Side-chain substitutions in a minibinder for the PH domain of Rho guanine nucleotide exchange factor 6

The target is the PH domain of mouse Rho guanine nucleotide exchange factor 6.

Target sequence: DIKTLGNVIFMSQVVMQHGACEEKEERYFLLFSSVLIMLSASPRMSGFMYQGKIPIAGMVVNRLDEIEGSDCMFEITGSTVERIVVHCNNNQDFQEWMEQLNRLTK

Starting binder: SEVLEMTVYIMEELLENRPNQFKSPEEAAAIFMAINFFVAIENGRPELIEKEYGEALRIAGEMAERWVEIKRNQ

A model of the two together, with the target as the first chain:
């Protein structure tokens, strides 16, 4: 099962918001062809860093950078996924995320 | 174990192909541990997280040292 993940396509640190929650959380996003893995930037009390995954199948990605104040931001939605707003650290990461995610989700 | 082997495989790809995505050796070690947790869960072997914790930490340290060497040679 794990061996079907393939190569890592891209990874970067991001800041993430769930749904309507205003709380921003630091994450590392790790992209494979079939799944996006979300990792915590720091250990929790138990030392766990894995936070969850989002299947690429059914994922909808929309860039938000045309909205004032939303530079380097995009959103992830889908039929089974609560809306996630993602803030990239810089434009280079943002462009790469857009390129790879749009390629995988078309 | 197969969990640690896959975690090493994934981490080695990250170090080779995207070393600039890490900001410190501590971050590299932390990411290794997070990937190991993910791999253990996805393989139906959650018991290995605790059972192999010490070995995973040792290897995470090796990955952090390898990252430092890669950055020094850039």
């Amino acid at each position: 099962d794990i061996k079907t993940l393939g190569n890592v396509i891209f990874m970067s640190q991001v800041v993430m918001q769930h749904g309507a929650c205003e709380e921003k959380e630091e994450r590392y996003f790790l992209l494979f062809s079939s799944v996006l893995i979300m990792l915590s930037a720091s250990p929790r009390m138990s030392g766990f860093m894995y936070q969850g995954k989002i299947p690429i199948a059914g994922m909808v990605v929309n860039r938000l950078d045309e909205i004032e104040g939303s530079d380097c931001m995009f959103e992830i939605t889908g039929s089974t996924v609560e809306r996630i707003v993602v803030h990239c650290n810089n434009n280079q990461d943002f462009q790469e995320w857009m390129e790879q995610l749009n390629r995988l989700t078309k | 174990s197969e969990v640690l082997e896959m975690t090493v495989y994934i981490m080695e790809e990250l170090l080779e192909n995207r070393p600039n995505q890490f900001k410190s050796p501590e971050e590299a070690a932390a990411i290794f541990m997070a990937i190991n947790f993910f791999v253990a869960i996805e393989n139906g072997r959650p018991e290995l997280i605790e059972k192999e914790y010490g070995e995973a930490l040792r290897i995470a340290g090796e990955m952090a040292e390898r990252w430092v060497e890669i950055k020094r040679n850039q």

Every structure and outcome here comes from computation, and no affinity has been measured.

Q: Binder residue A30, in the second helix, has no consistent contact with the target. What does A30G do?

A: Predicted affinity increases, and this mutant becomes the incumbent, the best design so far and the base for the next mutant. G30 only grazes target F48, while binder E2 gains contact with target I2, and binder M6 with target T4 and L5. Removing the methyl group may let the binder settle differently.

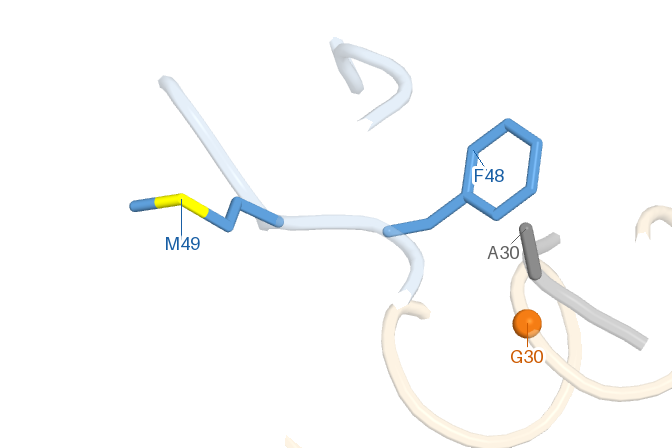
A30G beside target F48 and M49, with the old side chain in gray, the new one in orange and target residues in blue. Only one of the repeated predictions is pictured each time, with dashes for its possible hydrogen bonds; only those that persist from model to model count as bonds in the text.

Q: Further along that helix, I35 rests against target L30. How does I35W fare?

A: It brings a large predicted loss, and the binder can no longer be placed reliably on the target. Tryptophan is probably too bulky for the space isoleucine fills. I35 stays.

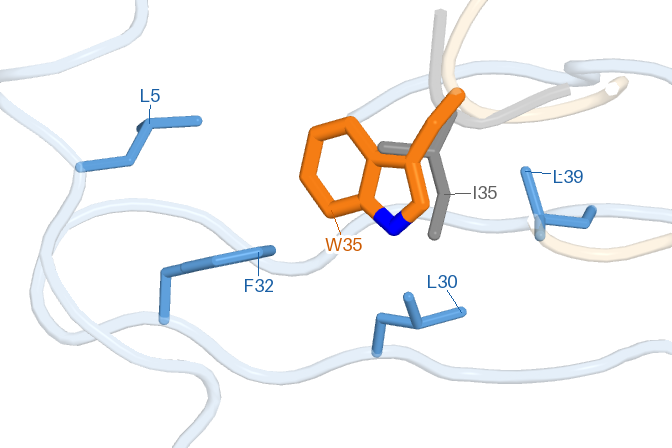
I35W with target L5, L30, F32 and L39.

Q: In the binder's loop, R18 hydrogen-bonds to the backbone of target I9 and lies against F10, while binder F22 touches target M11. What happens with R18H/F22H?

A: The mutant is expected to be a weaker binder and is set aside. The histidines still reach target F10 and M11, but the bond to I9 disappears, as does one from binder N43 to the target K3 backbone. Small polar rings may cover this surface poorly, though neither substitution can be blamed individually.

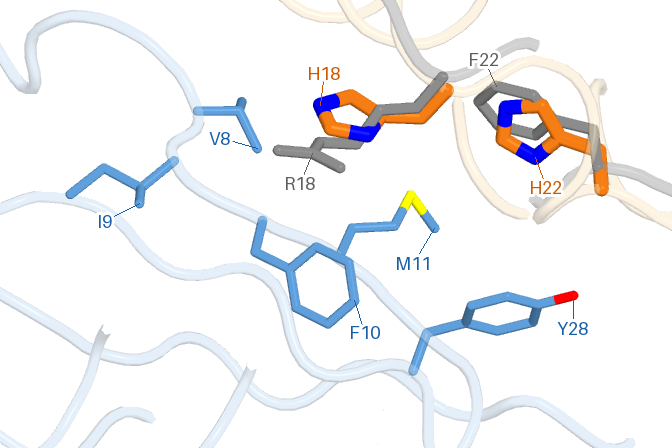
R18H/F22H with target V8, I9, F10, M11 and Y28.

Q: Binder loop residue K23 hydrogen-bonds to target Q13, and F38 in the second helix sits among target L5, I37 and Y50. What about K23I/F38L?

A: Predicted affinity decreases sharply, with no dependable bound structure, so the incumbent stands. Isoleucine cannot make lysine's hydrogen bond, and leucine may fit the hydrophobic patch badly. Either or both could be responsible.

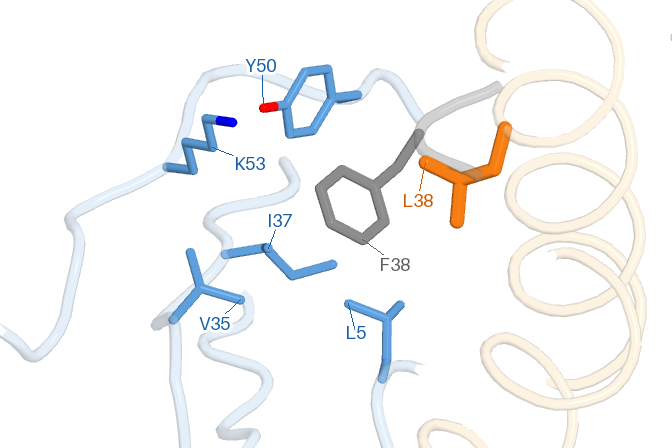
F38L, with the mutant laid onto the earlier design's pose, near target L5, V35, I37, Y50 and K53.

Q: Early in the binder's second helix, E27 hydrogen-bonds to target Y28 and contacts both Y28 and F48. What is the effect of E27F?

A: It is expected to reduce affinity, so E27 remains. Phenylalanine touches both aromatic residues but cannot supply the hydrogen bond, which suggests that packing alone is not enough here. Binder E13 also loses its bond to the target V8 backbone.

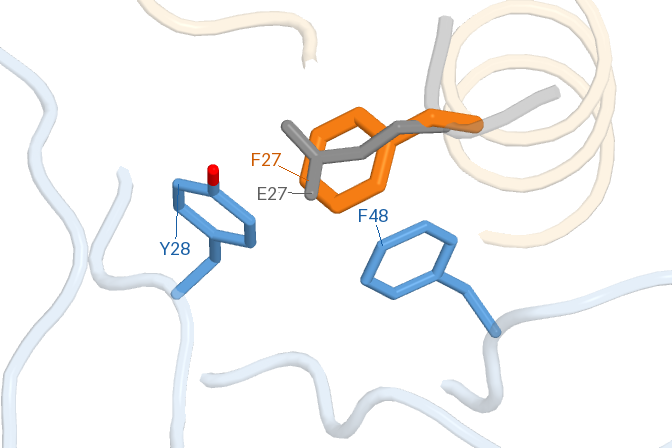
E27F with target Y28 and F48.

Q: Binder R18 still meets the target's I9 backbone and F10. How does R18F compare?

A: Predicted affinity increases substantially, and R18F joins A30G in the incumbent. F18 gives up the hydrogen bond and lies across target strand residues I9, F10 and M11. Nearby, binder Q21 gains a hydrogen bond to target D93, although some contacts at the start of the binder's first helix are lost. This hydrophobic stretch probably suits a nonpolar ring better than arginine or histidine.

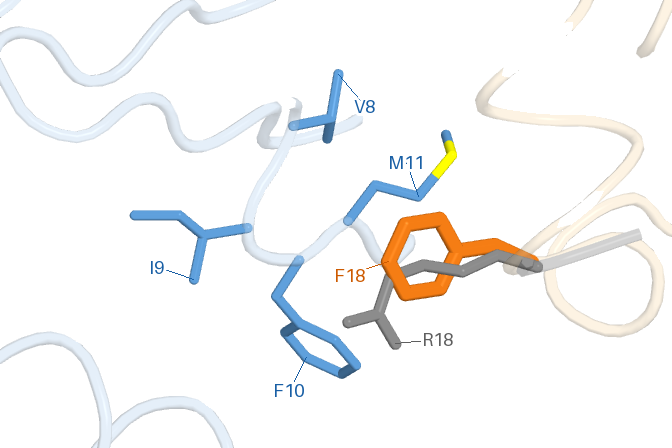
R18F with target V8, I9, F10 and M11.

Q: L14 in the binder's first helix touches target V8, M11 and L30. Binder loop residue Q21 touches target M11 and S12 and bonds to D93. What comes of L14I/Q21R?

A: A predicted loss, and neither is kept. R21 forms a salt bridge with target D93 and a hydrogen bond to the M11 backbone, but binder I14 no longer reaches target L30, and binder K23 loses its bond to target Q13. The new polar contacts may not repay these losses, though the substitutions' effects cannot be separated.

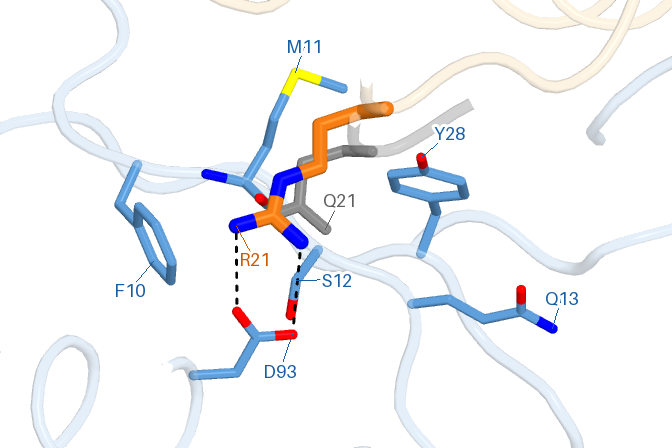
Q21R with target F10, M11, S12, Q13, Y28 and D93.

Q: Binder F22 leans on target M11. What does F22I do?

A: Predicted affinity is about the same, and the incumbent keeps F22. I22 merely brushes target Y28, and contacts elsewhere are both gained and lost. The aromatic ring appears dispensable at this loop position.

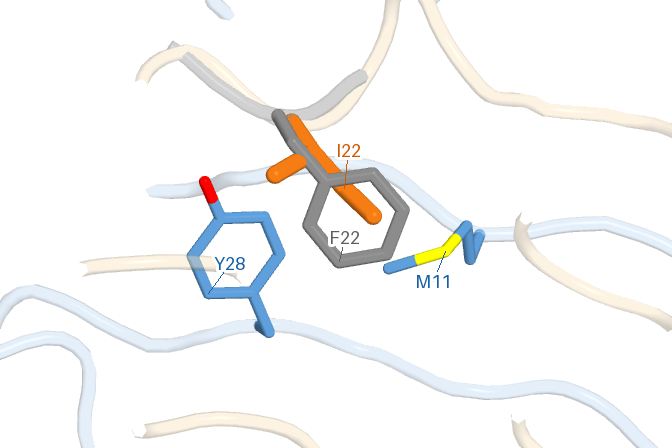
F22I with target M11 and Y28.

Q: In the binder's second helix, I31 sits against target Y28 and A41. What follows from I31N?

A: The mutant is expected to be a much weaker binder and is dropped. It adopts a different pose, with N31 touching target G47 and hydrogen-bonding to the F48 backbone. The original arrangement likely depends on a hydrophobic side chain here.

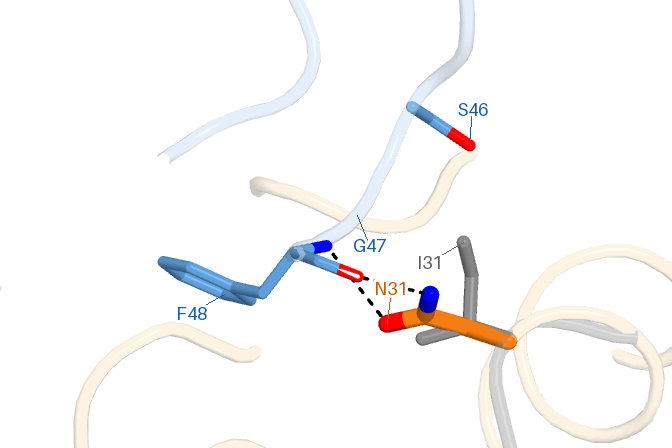
I31N, with the old binder laid onto the new pose, near target S46, G47 and F48.

Q: M6, in the binder's first helix, now makes only glancing contact with target I2. How does M6W fare?

A: Predicted affinity is essentially unchanged, so M6 stays. Tryptophan settles against target I2 and K3, but binder I31 and A34 lose touch with target A41 and F48, respectively. The changes may cancel out.

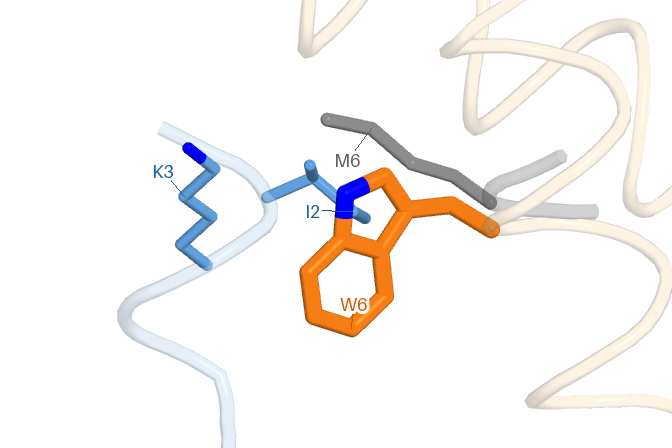
M6W with target I2 and K3.

Q: From the binder's second helix, V39 also meets target I2. What happens with V39G?

A: Predicted affinity decreases, and valine is retained. Glycine makes no lasting target contact, and neighboring F38 loses target I2 as well. Lost packing is the likely cause, perhaps compounded by glycine's tendency to loosen a helix.

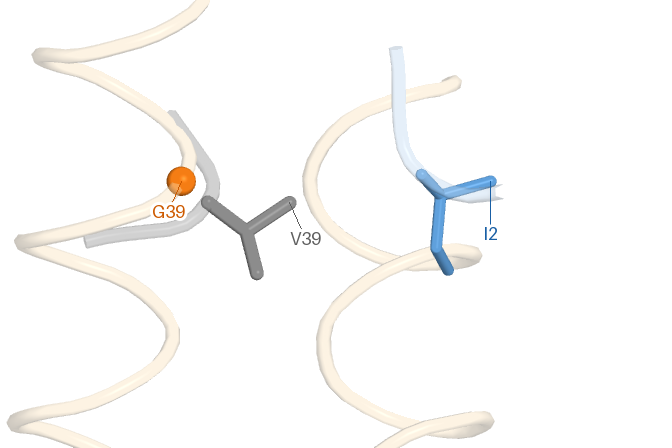
V39G with target I2.

Q: Binder F22 contacts target M11, and F37 in the second helix rests on target Y50. What about F22I/F37Q?

A: The pair is expected to enhance affinity, and both substitutions enter the incumbent. I22 holds the contact with target M11, while binder Q37 hydrogen-bonds to the backbone of target F48 and Y50 and lies against M49. Since F22I alone is neutral in the same background, the gain probably comes from F37Q, whose amide can pair with backbone groups on this strand.

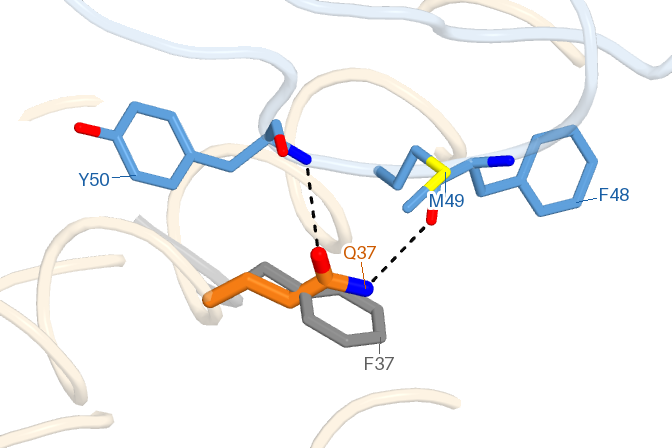
F37Q with target F48, M49 and Y50.

Q: E13, in the binder's first helix, touches target loop residues N7 and V8 and hydrogen-bonds to the V8 backbone. What does E13Q change?

A: Predicted affinity holds level, and E13 stays. Glutamine reproduces those contacts, and binder Y9 adds a hydrogen bond to target N7. The negative charge seems unnecessary here.

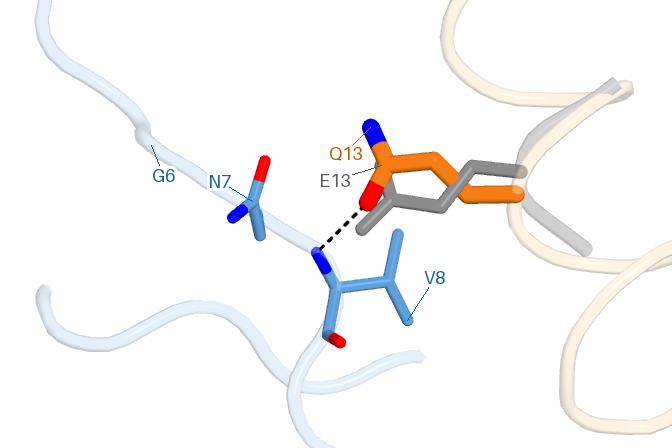
E13Q with target G6, N7 and V8.

Q: Binder F38 now nestles among target I2, L5, I37 and Y50. How does F38M compare?

A: There is no clear predicted gain or loss, so F38 remains. Methionine keeps target I37 and Y50 but misses I2 and L5, while binder E42 gains a hydrogen bond to target Y50. A flexible hydrophobic chain can apparently stand in for the ring. Whether branched leucine can is unresolved, because F38L appears only alongside K23I.

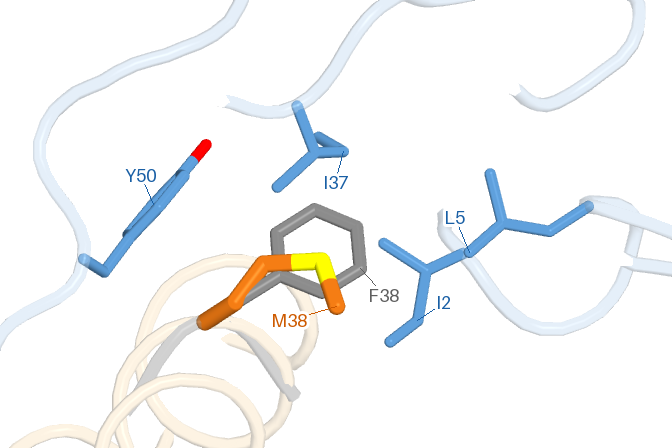
F38M with target I2, L5, I37 and Y50.

Q: Binder A34, in the second helix, contacts target L39 and M49. What is the effect of A34R?

A: It is expected to reduce affinity and is not carried forward. Arginine keeps both contacts, adds target Y28 and S40, and hydrogen-bonds to the S40 and S42 backbone. These contacts do not explain the loss. One possibility is the cost of confining a long, charged side chain at a hydrophobic site.

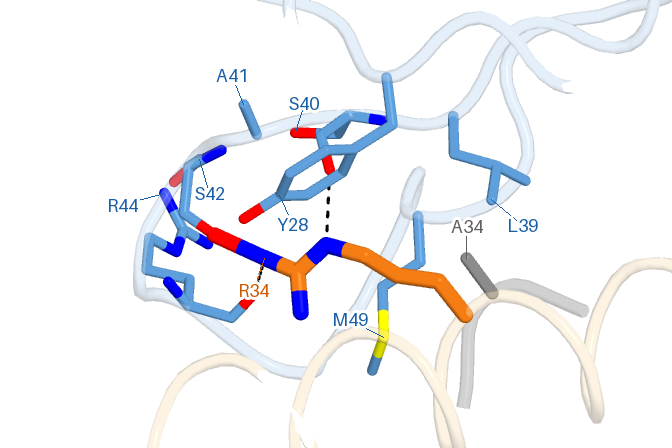
A34R with target Y28, L39, S40, A41, S42, R44 and M49.

Q: Binder E13 bonds to the backbone of target V8, and binder Q37 to that of target F48 and Y50. What happens with E13N/Q37L?

A: The result is a predicted loss, leaving the incumbent in place. N13 preserves glutamate's contacts, whereas L37 touches target M49 and Y50 without the backbone bonds. Their absence is a plausible cause, consistent with the F37Q result, but a contribution from E13N cannot be excluded.

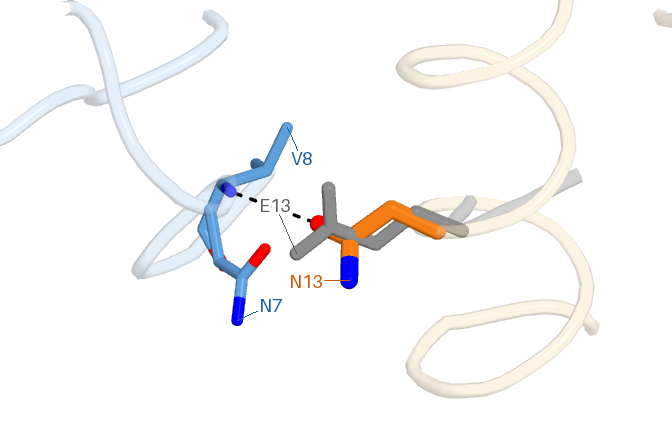
E13N with target N7 and V8.

The best design overall carries R18F/F22I/A30G/F37Q. Its interface is modelled with confidence, and it is expected to be a much stronger binder than the starting design.

Final binder: SEVLEMTVYIMEELLENFPNQIKSPEEAAGIFMAINQFVAIENGRPELIEKEYGEALRIAGEMAERWVEIKRNQ

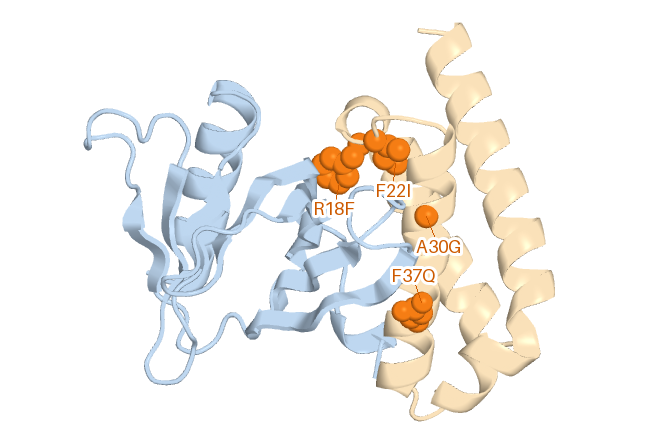
The whole final complex, with the target in pale blue, the binder in pale orange and side chains that differ from the start as orange spheres.

The predictions favor a binder that covers this target's hydrophobic surface with well-fitted nonpolar side chains. The clearest preference is for phenylalanine at binder position 18, over target I9, F10 and M11. In the binder's second helix, they favor I31 against target Y28, I35 against target L30 and V39 against target I2, with small residues at 30 and 34. Position 38, facing target I37 and Y50, accepts phenylalanine or methionine, and positions 6 and 22 also tolerate a hydrophobic swap.

Polar side chains are favored at particular sites: glutamine at binder position 37 for the target F48 and Y50 backbone, glutamate at 27 for target Y28, and glutamate or glutamine at 13 for the target V8 backbone. The predictions argue against tryptophan at 35, asparagine at 31, glycine at 39, phenylalanine at 27 and arginine at 34, where even added contacts come with lower predicted affinity.